# Editing a minibinder against a Microbacterium AbrB/MazE/SpoVT protein

The target was an AbrB/MazE/SpoVT family DNA-binding domain-containing protein from Microbacterium.

Target sequence: MSGLLVHGPRMIGARRQLSIPRRVLVSAGIEVPGRVRFEVAEGVVCVRRAEEGEEGAQMVSKVGQLVTPPWVMQTLGVGVGGAIYARPRADAVVEVLAGSRLQFELEGAA

Starting binder: DDNERYRLRISLRDDPADSVTFTITAAQARAVRRLLAGKGRIDAKPGEPLRATINGRERTARIEFEGDFLSIIILN

Folding the sequences together gives this model.
Amino acid sequence: MSGLLVHGPRMIGARRQLSIPRRVLVSAGIEVPGRVRFEVAEGVVCVRRAEEGEEGAQMVSKVGQLVTPPWVMQTLGVGVGGAIYARPRADAVVEVLAGSRLQFELEGAA
Amino acid sequence: DDNERYRLRISLRDDPADSVTFTITAAQARAVRRLLAGKGRIDAKPGEPLRATINGRERTARIEFEGDFLSIIILN
Repeated sequence: MSGLLVHGPRMIGARRQLSIPRRVLVSAGIEVPGRVRFEVAEGVVCVRRAEEGEEGAQMVSKVGQLVTPPWVMQTLGVGVGGAIYARPRADAVVEVLAGSRLQFELEGAA
Repeated sequence: DDNERYRLRISLRDDPADSVTFTITAAQARAVRRLLAGKGRIDAKPGEPLRATINGRERTARIEFEGDFLSIIILN
């Protein structure tokens, strides 16, 4: 199975804007522009497709920009300027990971 | 000569079993270091498919560098 595994980092802007590229959203099955909402499922913060009128729903722009609610930033432990990574999944869900959760280990030739 | 190879492991701090490991080129390693340091990017050629280990299983993957971002793409 081929597909995008993870993308980032993306920095949260001064007005809490966050851009998840169209490519990432579409990989998960989220059409843009479109309605999305943040949620927590099994301890994981996600962005998912939302229905019209659904509480907490917002429009994500065709370029993938949305607003990060303060509760999401608090849950992720990130502030303005904080880095996140996006992990598309099936069923119109994109996982959002705080950059601090990722560990990069780079070592010389083995 | 960019024949030197580097080992890059990307994992979750609170779930180490959820990881991916690549053997990457020197150019790709420089790009990773610059991204992590926040010093902008060095454009690297799109890499050839690399072997990756995901949840103990060998997969084929590619790392793409685009602007200030990276993407990891599973090919199989």

All structures and binding effects here were computed, and none was tested experimentally.

## Trial 1: R9E/R13M/D14S

With R9E/R13M/D14S present, the binder's predicted hold loosened. In the binder's first strand, E9 put a negative charge beside target E105. In the following loop, M13 lost arginine's hydrogen bonds to the backbone of target S100 and R101, and S14 gave up a salt bridge to R101. Any of these could have contributed.

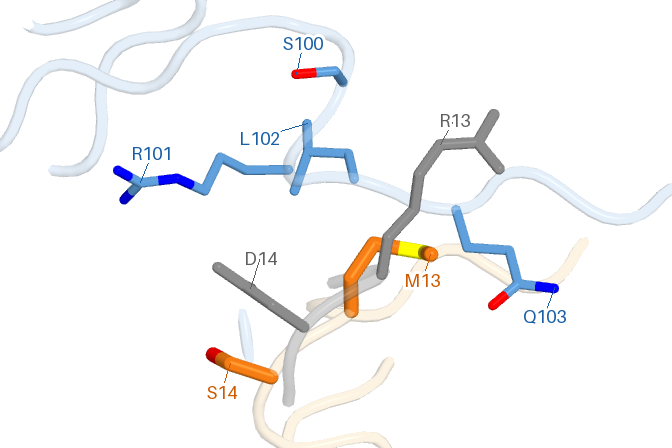
R13M and D14S near target S100 through Q103, with old side chains in gray, new ones in orange and target residues in blue. Here and below, any dashes link polar atoms that lie close in one sampled model; the text follows the consensus of the predictions, so the two can differ.

## Trial 2: L8Y/R13L/A29R

Put simply, L8Y/R13L/A29R made the modeled binder stick far less tightly. Its L8, in the first strand, and A29, in the helix, had both rested against target L106. Larger replacements may have crowded that spot, but no reliable bound arrangement emerged to explain the loss.

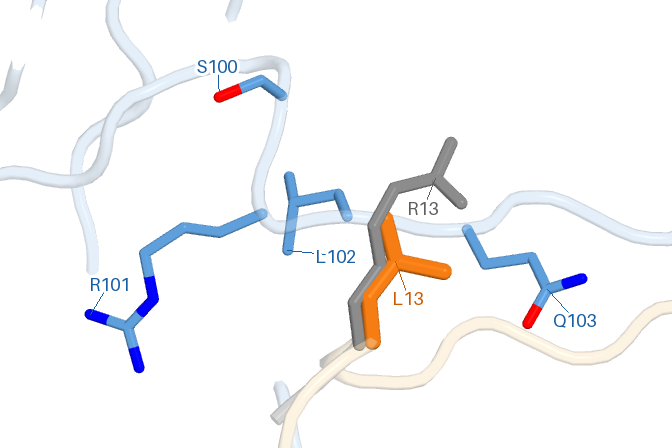
R13L with target S100 through Q103.

## Trial 3: L36A/F69Y

Honestly, L36A/F69Y looked like a wash for predicted binding. The binder's helix still reached target F104 through the smaller A36. In its fifth strand, Y69 kept contact with target G8 and R10, though not H7 or P9. Neither edit was kept.

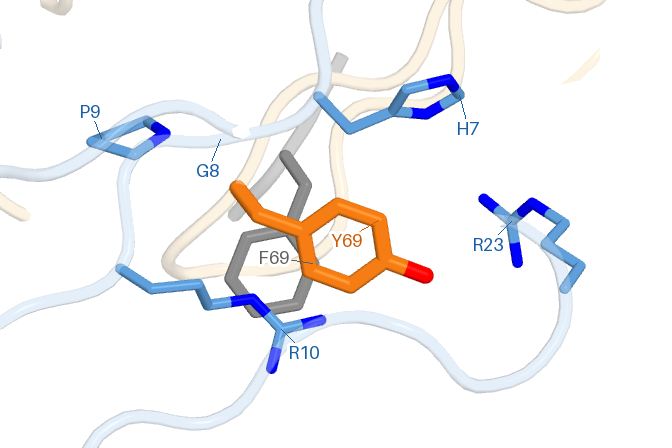
F69Y beside target H7 through R10 and R23.

## Trial 4: L70F

It seemed from the model that L70F bound more strongly than the parent sequence. The binder's fifth strand kept its backbone hydrogen bond to target G8, while the new ring settled against G8, P9, Y85 and F104. The broader aromatic face probably filled this largely nonpolar patch better than leucine, and the edit was carried forward.

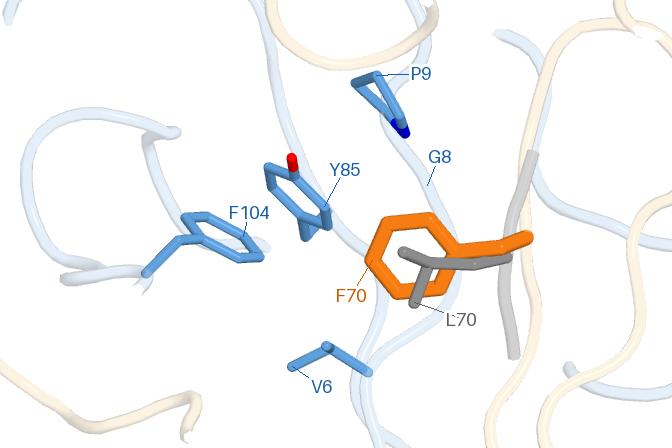
L70F among target V6, G8, P9, Y85 and F104.

## Trial 5: S11A

After S11A, predicted affinity stayed level with the parent sequence. This first-strand position paired with target Q103 through its backbone, which alanine did equally well, so the serine hydroxyl appeared dispensable. The parent sequence stood.

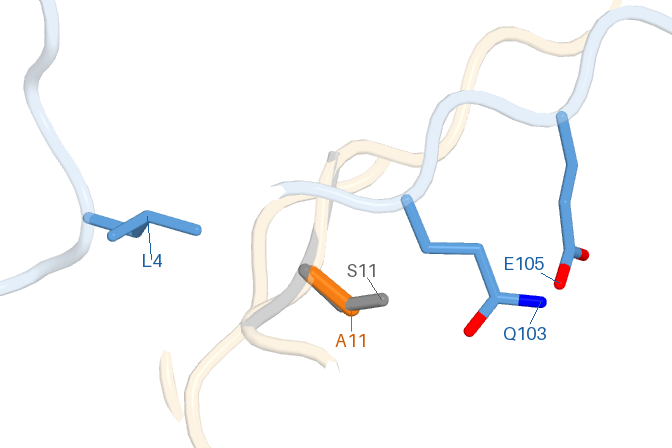
S11A near target L4, Q103 and E105.

## Trial 6: L8I/R9S

L8I/R9S appeared to have little effect on modeled binding and was set aside. Binder I8 still met target L106, although A29 no longer did. S9 kept the backbone pairing with target E105 but lost the salt bridge there, suggesting that this charge pair was optional.

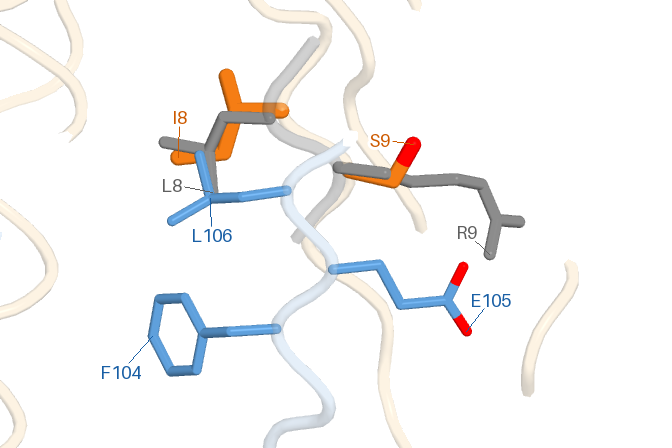
R9S and L8I opposite target F104, E105 and L106.

## Trial 7: I10N/L12M/E64D

With I10N/L12M/E64D in place, the predicted hold loosened sharply. Binder I10 had nestled against target V6 and F104, and polar asparagine lost that hydrophobic contact. M12 shifted from target L4 to R101, while the shorter D64, in the fourth strand, lost the salt bridge to target R23. The damage could not be assigned to one edit.

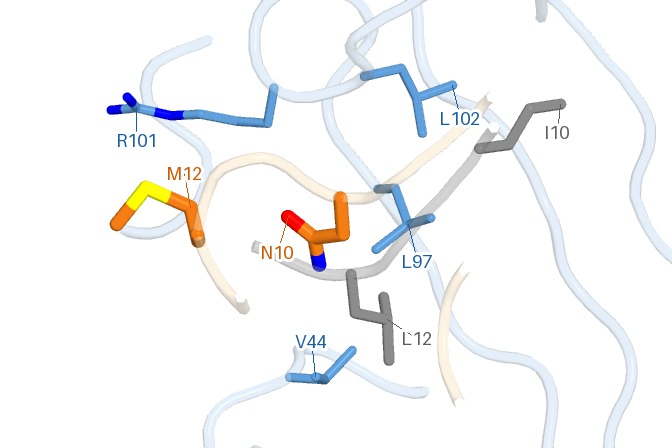
I10N and L12M with target V44, L97, R101 and L102, the old binder overlaid on the new pose.

## Trial 8: S11A/D68R/F69S

Put simply, S11A/D68R/F69S left the binder sticking about as before in the model. Its A11 preserved the backbone pairing. Reversing the charge at loop position 68 removed a salt bridge to target R10, but S69 gained a hydrogen bond to that same arginine, perhaps offsetting the loss. The edits were not retained.

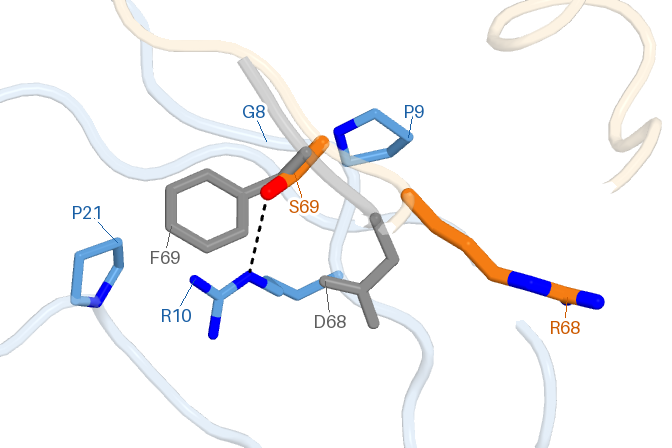
F69S and D68R near target G8, P9, R10 and P21.

## Trial 9: L12D/D14E/I74Q

Honestly, L12D/D14E/I74Q looked like an improvement in predicted binding, and it became the parent sequence. At the end of the binder's first strand, D12 traded leucine's contact with target L4 for salt bridges to R87 and R101, a plausible match for this basic patch. E14 leaned against target R101 without the earlier salt bridge. In the fifth strand, Q74 stayed against target L5 and formed a backbone hydrogen bond with G3.

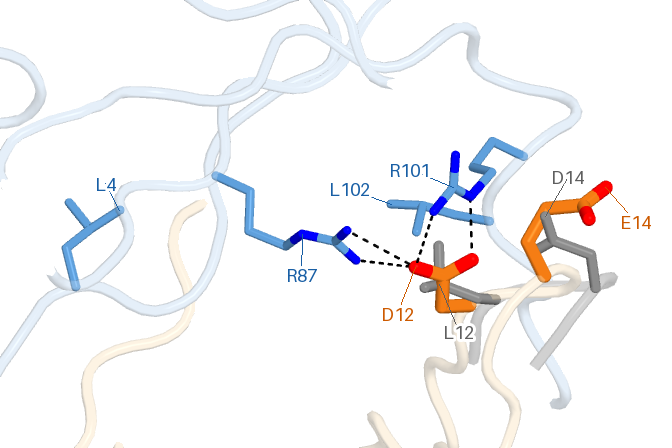
L12D and D14E with target L4, R87, R101 and L102.

## Trial 10: D18E/F69S

It seemed that D18E/F69S bound more strongly than the parent sequence in the prediction, so both edits were kept. In the binder's second strand, E18 retained a salt bridge to target R89 but released R87. S69 replaced the ring's contacts with hydrogen bonds to target R10 and the backbone of P9. Those bonds may have helped, although F69S had brought no net gain alongside different edits in trial 8.

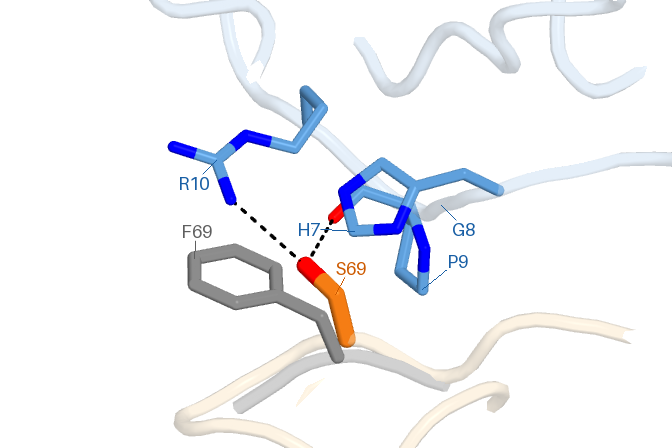
F69S beside target H7 through R10.

## Trial 11: D12V/I54A/L75V

After D12V/I54A/L75V, the binder showed a large predicted loss in affinity. Its uncharged V12 could not form salt bridges to target R87 and R101, and shrinking third-strand I54 removed contact with target L5. Position 75 only grazed target S2 either way, making the other edits likelier causes.

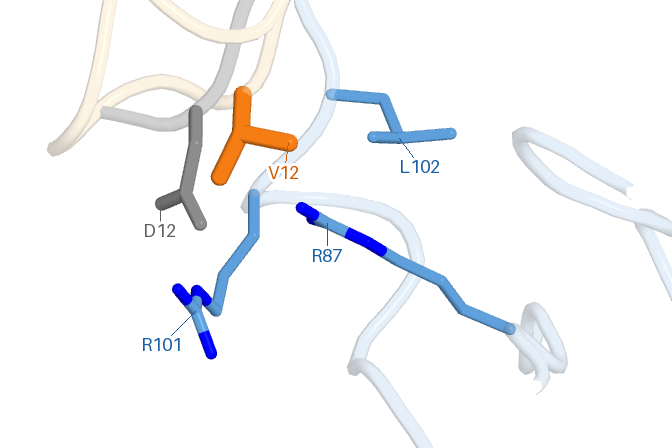
D12V near target R87, R101 and L102.

## Trial 12: R13Y/E18Q

R13Y/E18Q appeared to impair modeled binding. Binder Y13 kept the backbone bond to target R101, but lost the hydrogen bond to S100 and the contact with Q103. Neutral Q18 gave up the salt bridge to target R89, so either edit could have been responsible.

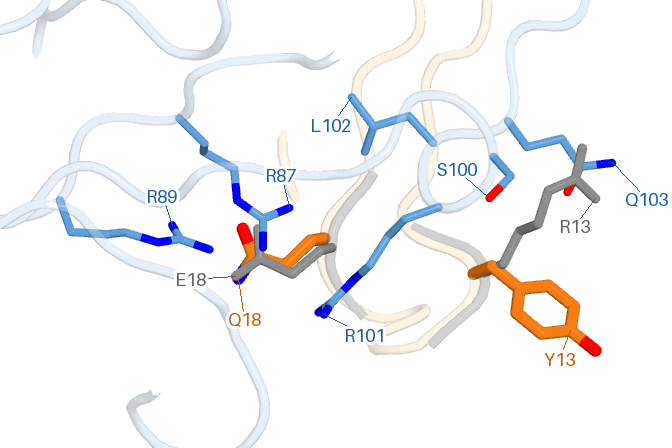
R13Y and E18Q with target R87, R89 and S100 through Q103.

## Trial 13: Y6P/R33A/N76F

With Y6P/R33A/N76F present, the predicted hold loosened. Proline, which suits strands poorly, replaced binder Y6 and its contacts with target E107 and G108, and neighboring R5 lost its backbone bond to target A109. In the helix, A33 scarcely reached target L106, while terminal F76 lost the backbone pairing with target M1. The interface seemed to fray at both target termini.

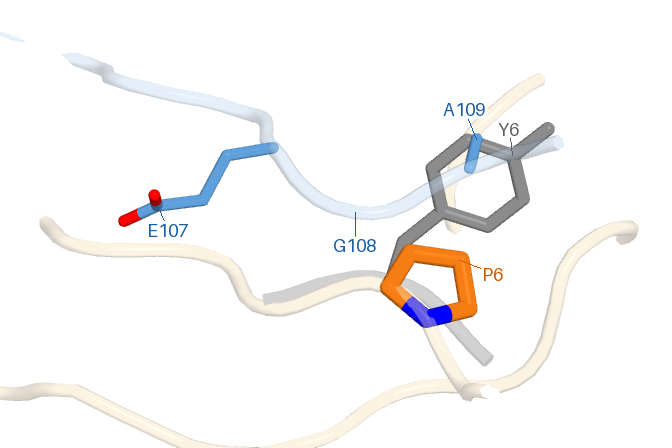
Y6P beside target E107, G108 and A109.

## Trial 14: E4A/S11A/K45I

Put simply, E4A/S11A/K45I made the binder stick more tightly in the model, and all three edits were carried forward. Binder loop residues A4 and I45 had no lasting contact with the target, and A11 kept the same backbone bond to target Q103. The contacts did not explain the gain.

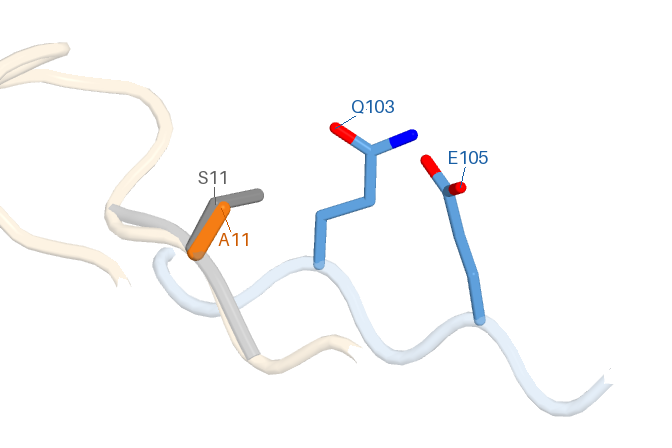
S11A opposite target Q103 and E105.

## Trial 15: R13D/A29F/F70I

Honestly, R13D/A29F/F70I looked like a large step backward for predicted binding. Binder D13 lost all of arginine's steady contacts, and bulky F29 met target F104 instead of L106. I70 kept its backbone bonds but lost the ring's contact with target P9. Each change plausibly added to the cost.

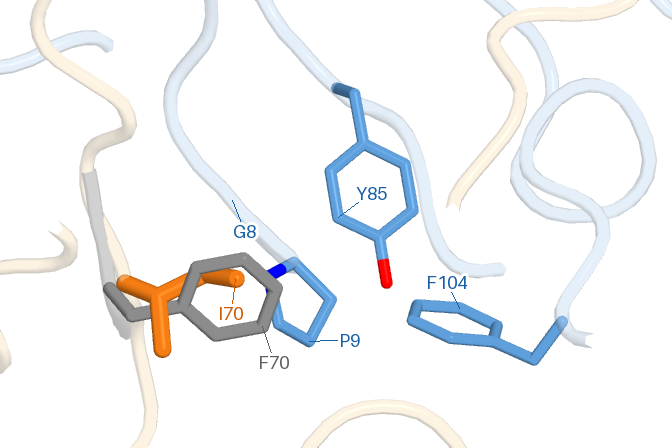
F70I among target G8, P9, Y85 and F104.

## Trial 16: D12N/R51P/Q74E

It seemed that D12N/R51P/Q74E bound less strongly than the parent sequence in the model. Binder N12 kept aspartate's shape but lost its charge and salt bridges. E74 lost the hydrogen bonds to target M1 and G3 and the contact with L5. P51 lay away from the target, though it may have strained the binder's third strand.

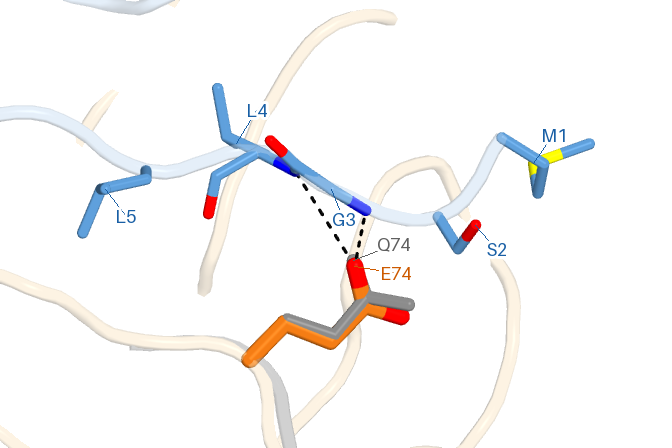
Q74E beside target M1 through L5.

## Trial 17: I10V

After I10V, predicted affinity was about the same, and the parent sequence stood. The smaller binder residue lost touch with target L102 but still met F104. Unlike asparagine in trial 7, valine kept the position hydrophobic, which was apparently enough.

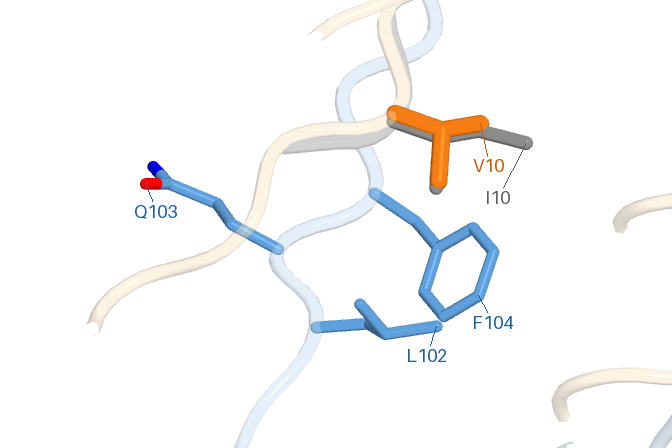
I10V near target L102, Q103 and F104.

## Trial 18: D12L

D12L appeared to impair predicted binding. The restored binder leucine regained contact with target L4 but surrendered the salt bridges to R87 and R101. Binder E14 formed its own bridge to R101, yet the design still fell short. This lone edit supported the value of negative charge at position 12, consistent with the valine and asparagine trials.

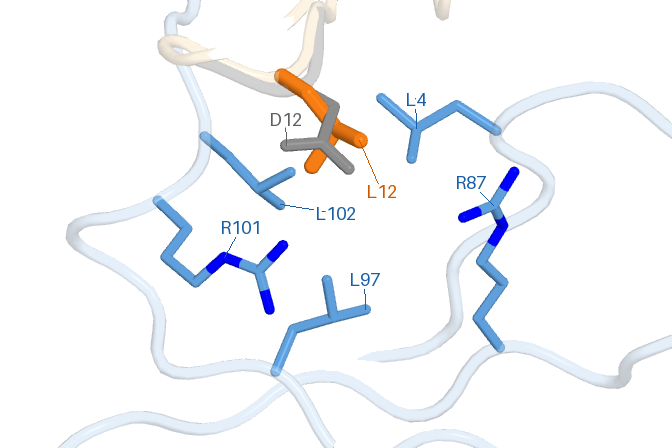
D12L with target L4, R87, L97, R101 and L102.

## The final design

The best design came from trial 14 and was predicted to bind far better than the start. It carried E4A/S11A/L12D/D14E/D18E/K45I/F69S/L70F/I74Q.

Final sequence: DDNARYRLRIADREDPAESVTFTITAAQARAVRRLLAGKGRIDAIPGEPLRATINGRERTARIEFEGDSFSIIQLN

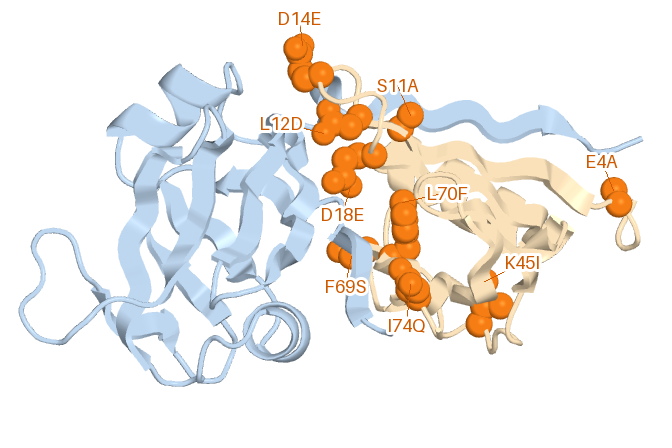
The final complex, with the target in pale blue, the binder in pale orange and side chains that differ from the start as orange spheres.

## What the predictions favored

The predictions favored a binder that paired its first strand with the target's C-terminal stretch and its fifth strand with the N-terminal stretch. The clearest side-chain preferences, each isolated by a single edit, were phenylalanine at binder position 70, against target P9, and aspartate at 12, between target R87 and R101.

Hydrophobic residues at binder positions 8 and 10 suited target L106 and F104, while position 11 accepted serine or alanine. Combined edits also pointed, less firmly, to keeping binder R13 beside target S100 and R101, acids at 18 and 64 facing target arginines, I54 against target L5, and the hydrogen bonding of S69 and Q74.

The changes to avoid were removing the charge at binder position 12 and, on the evidence of combined edits, placing a polar residue at 10, bulk at 29, an acid at 9 opposite target E105, or proline in the paired first strand.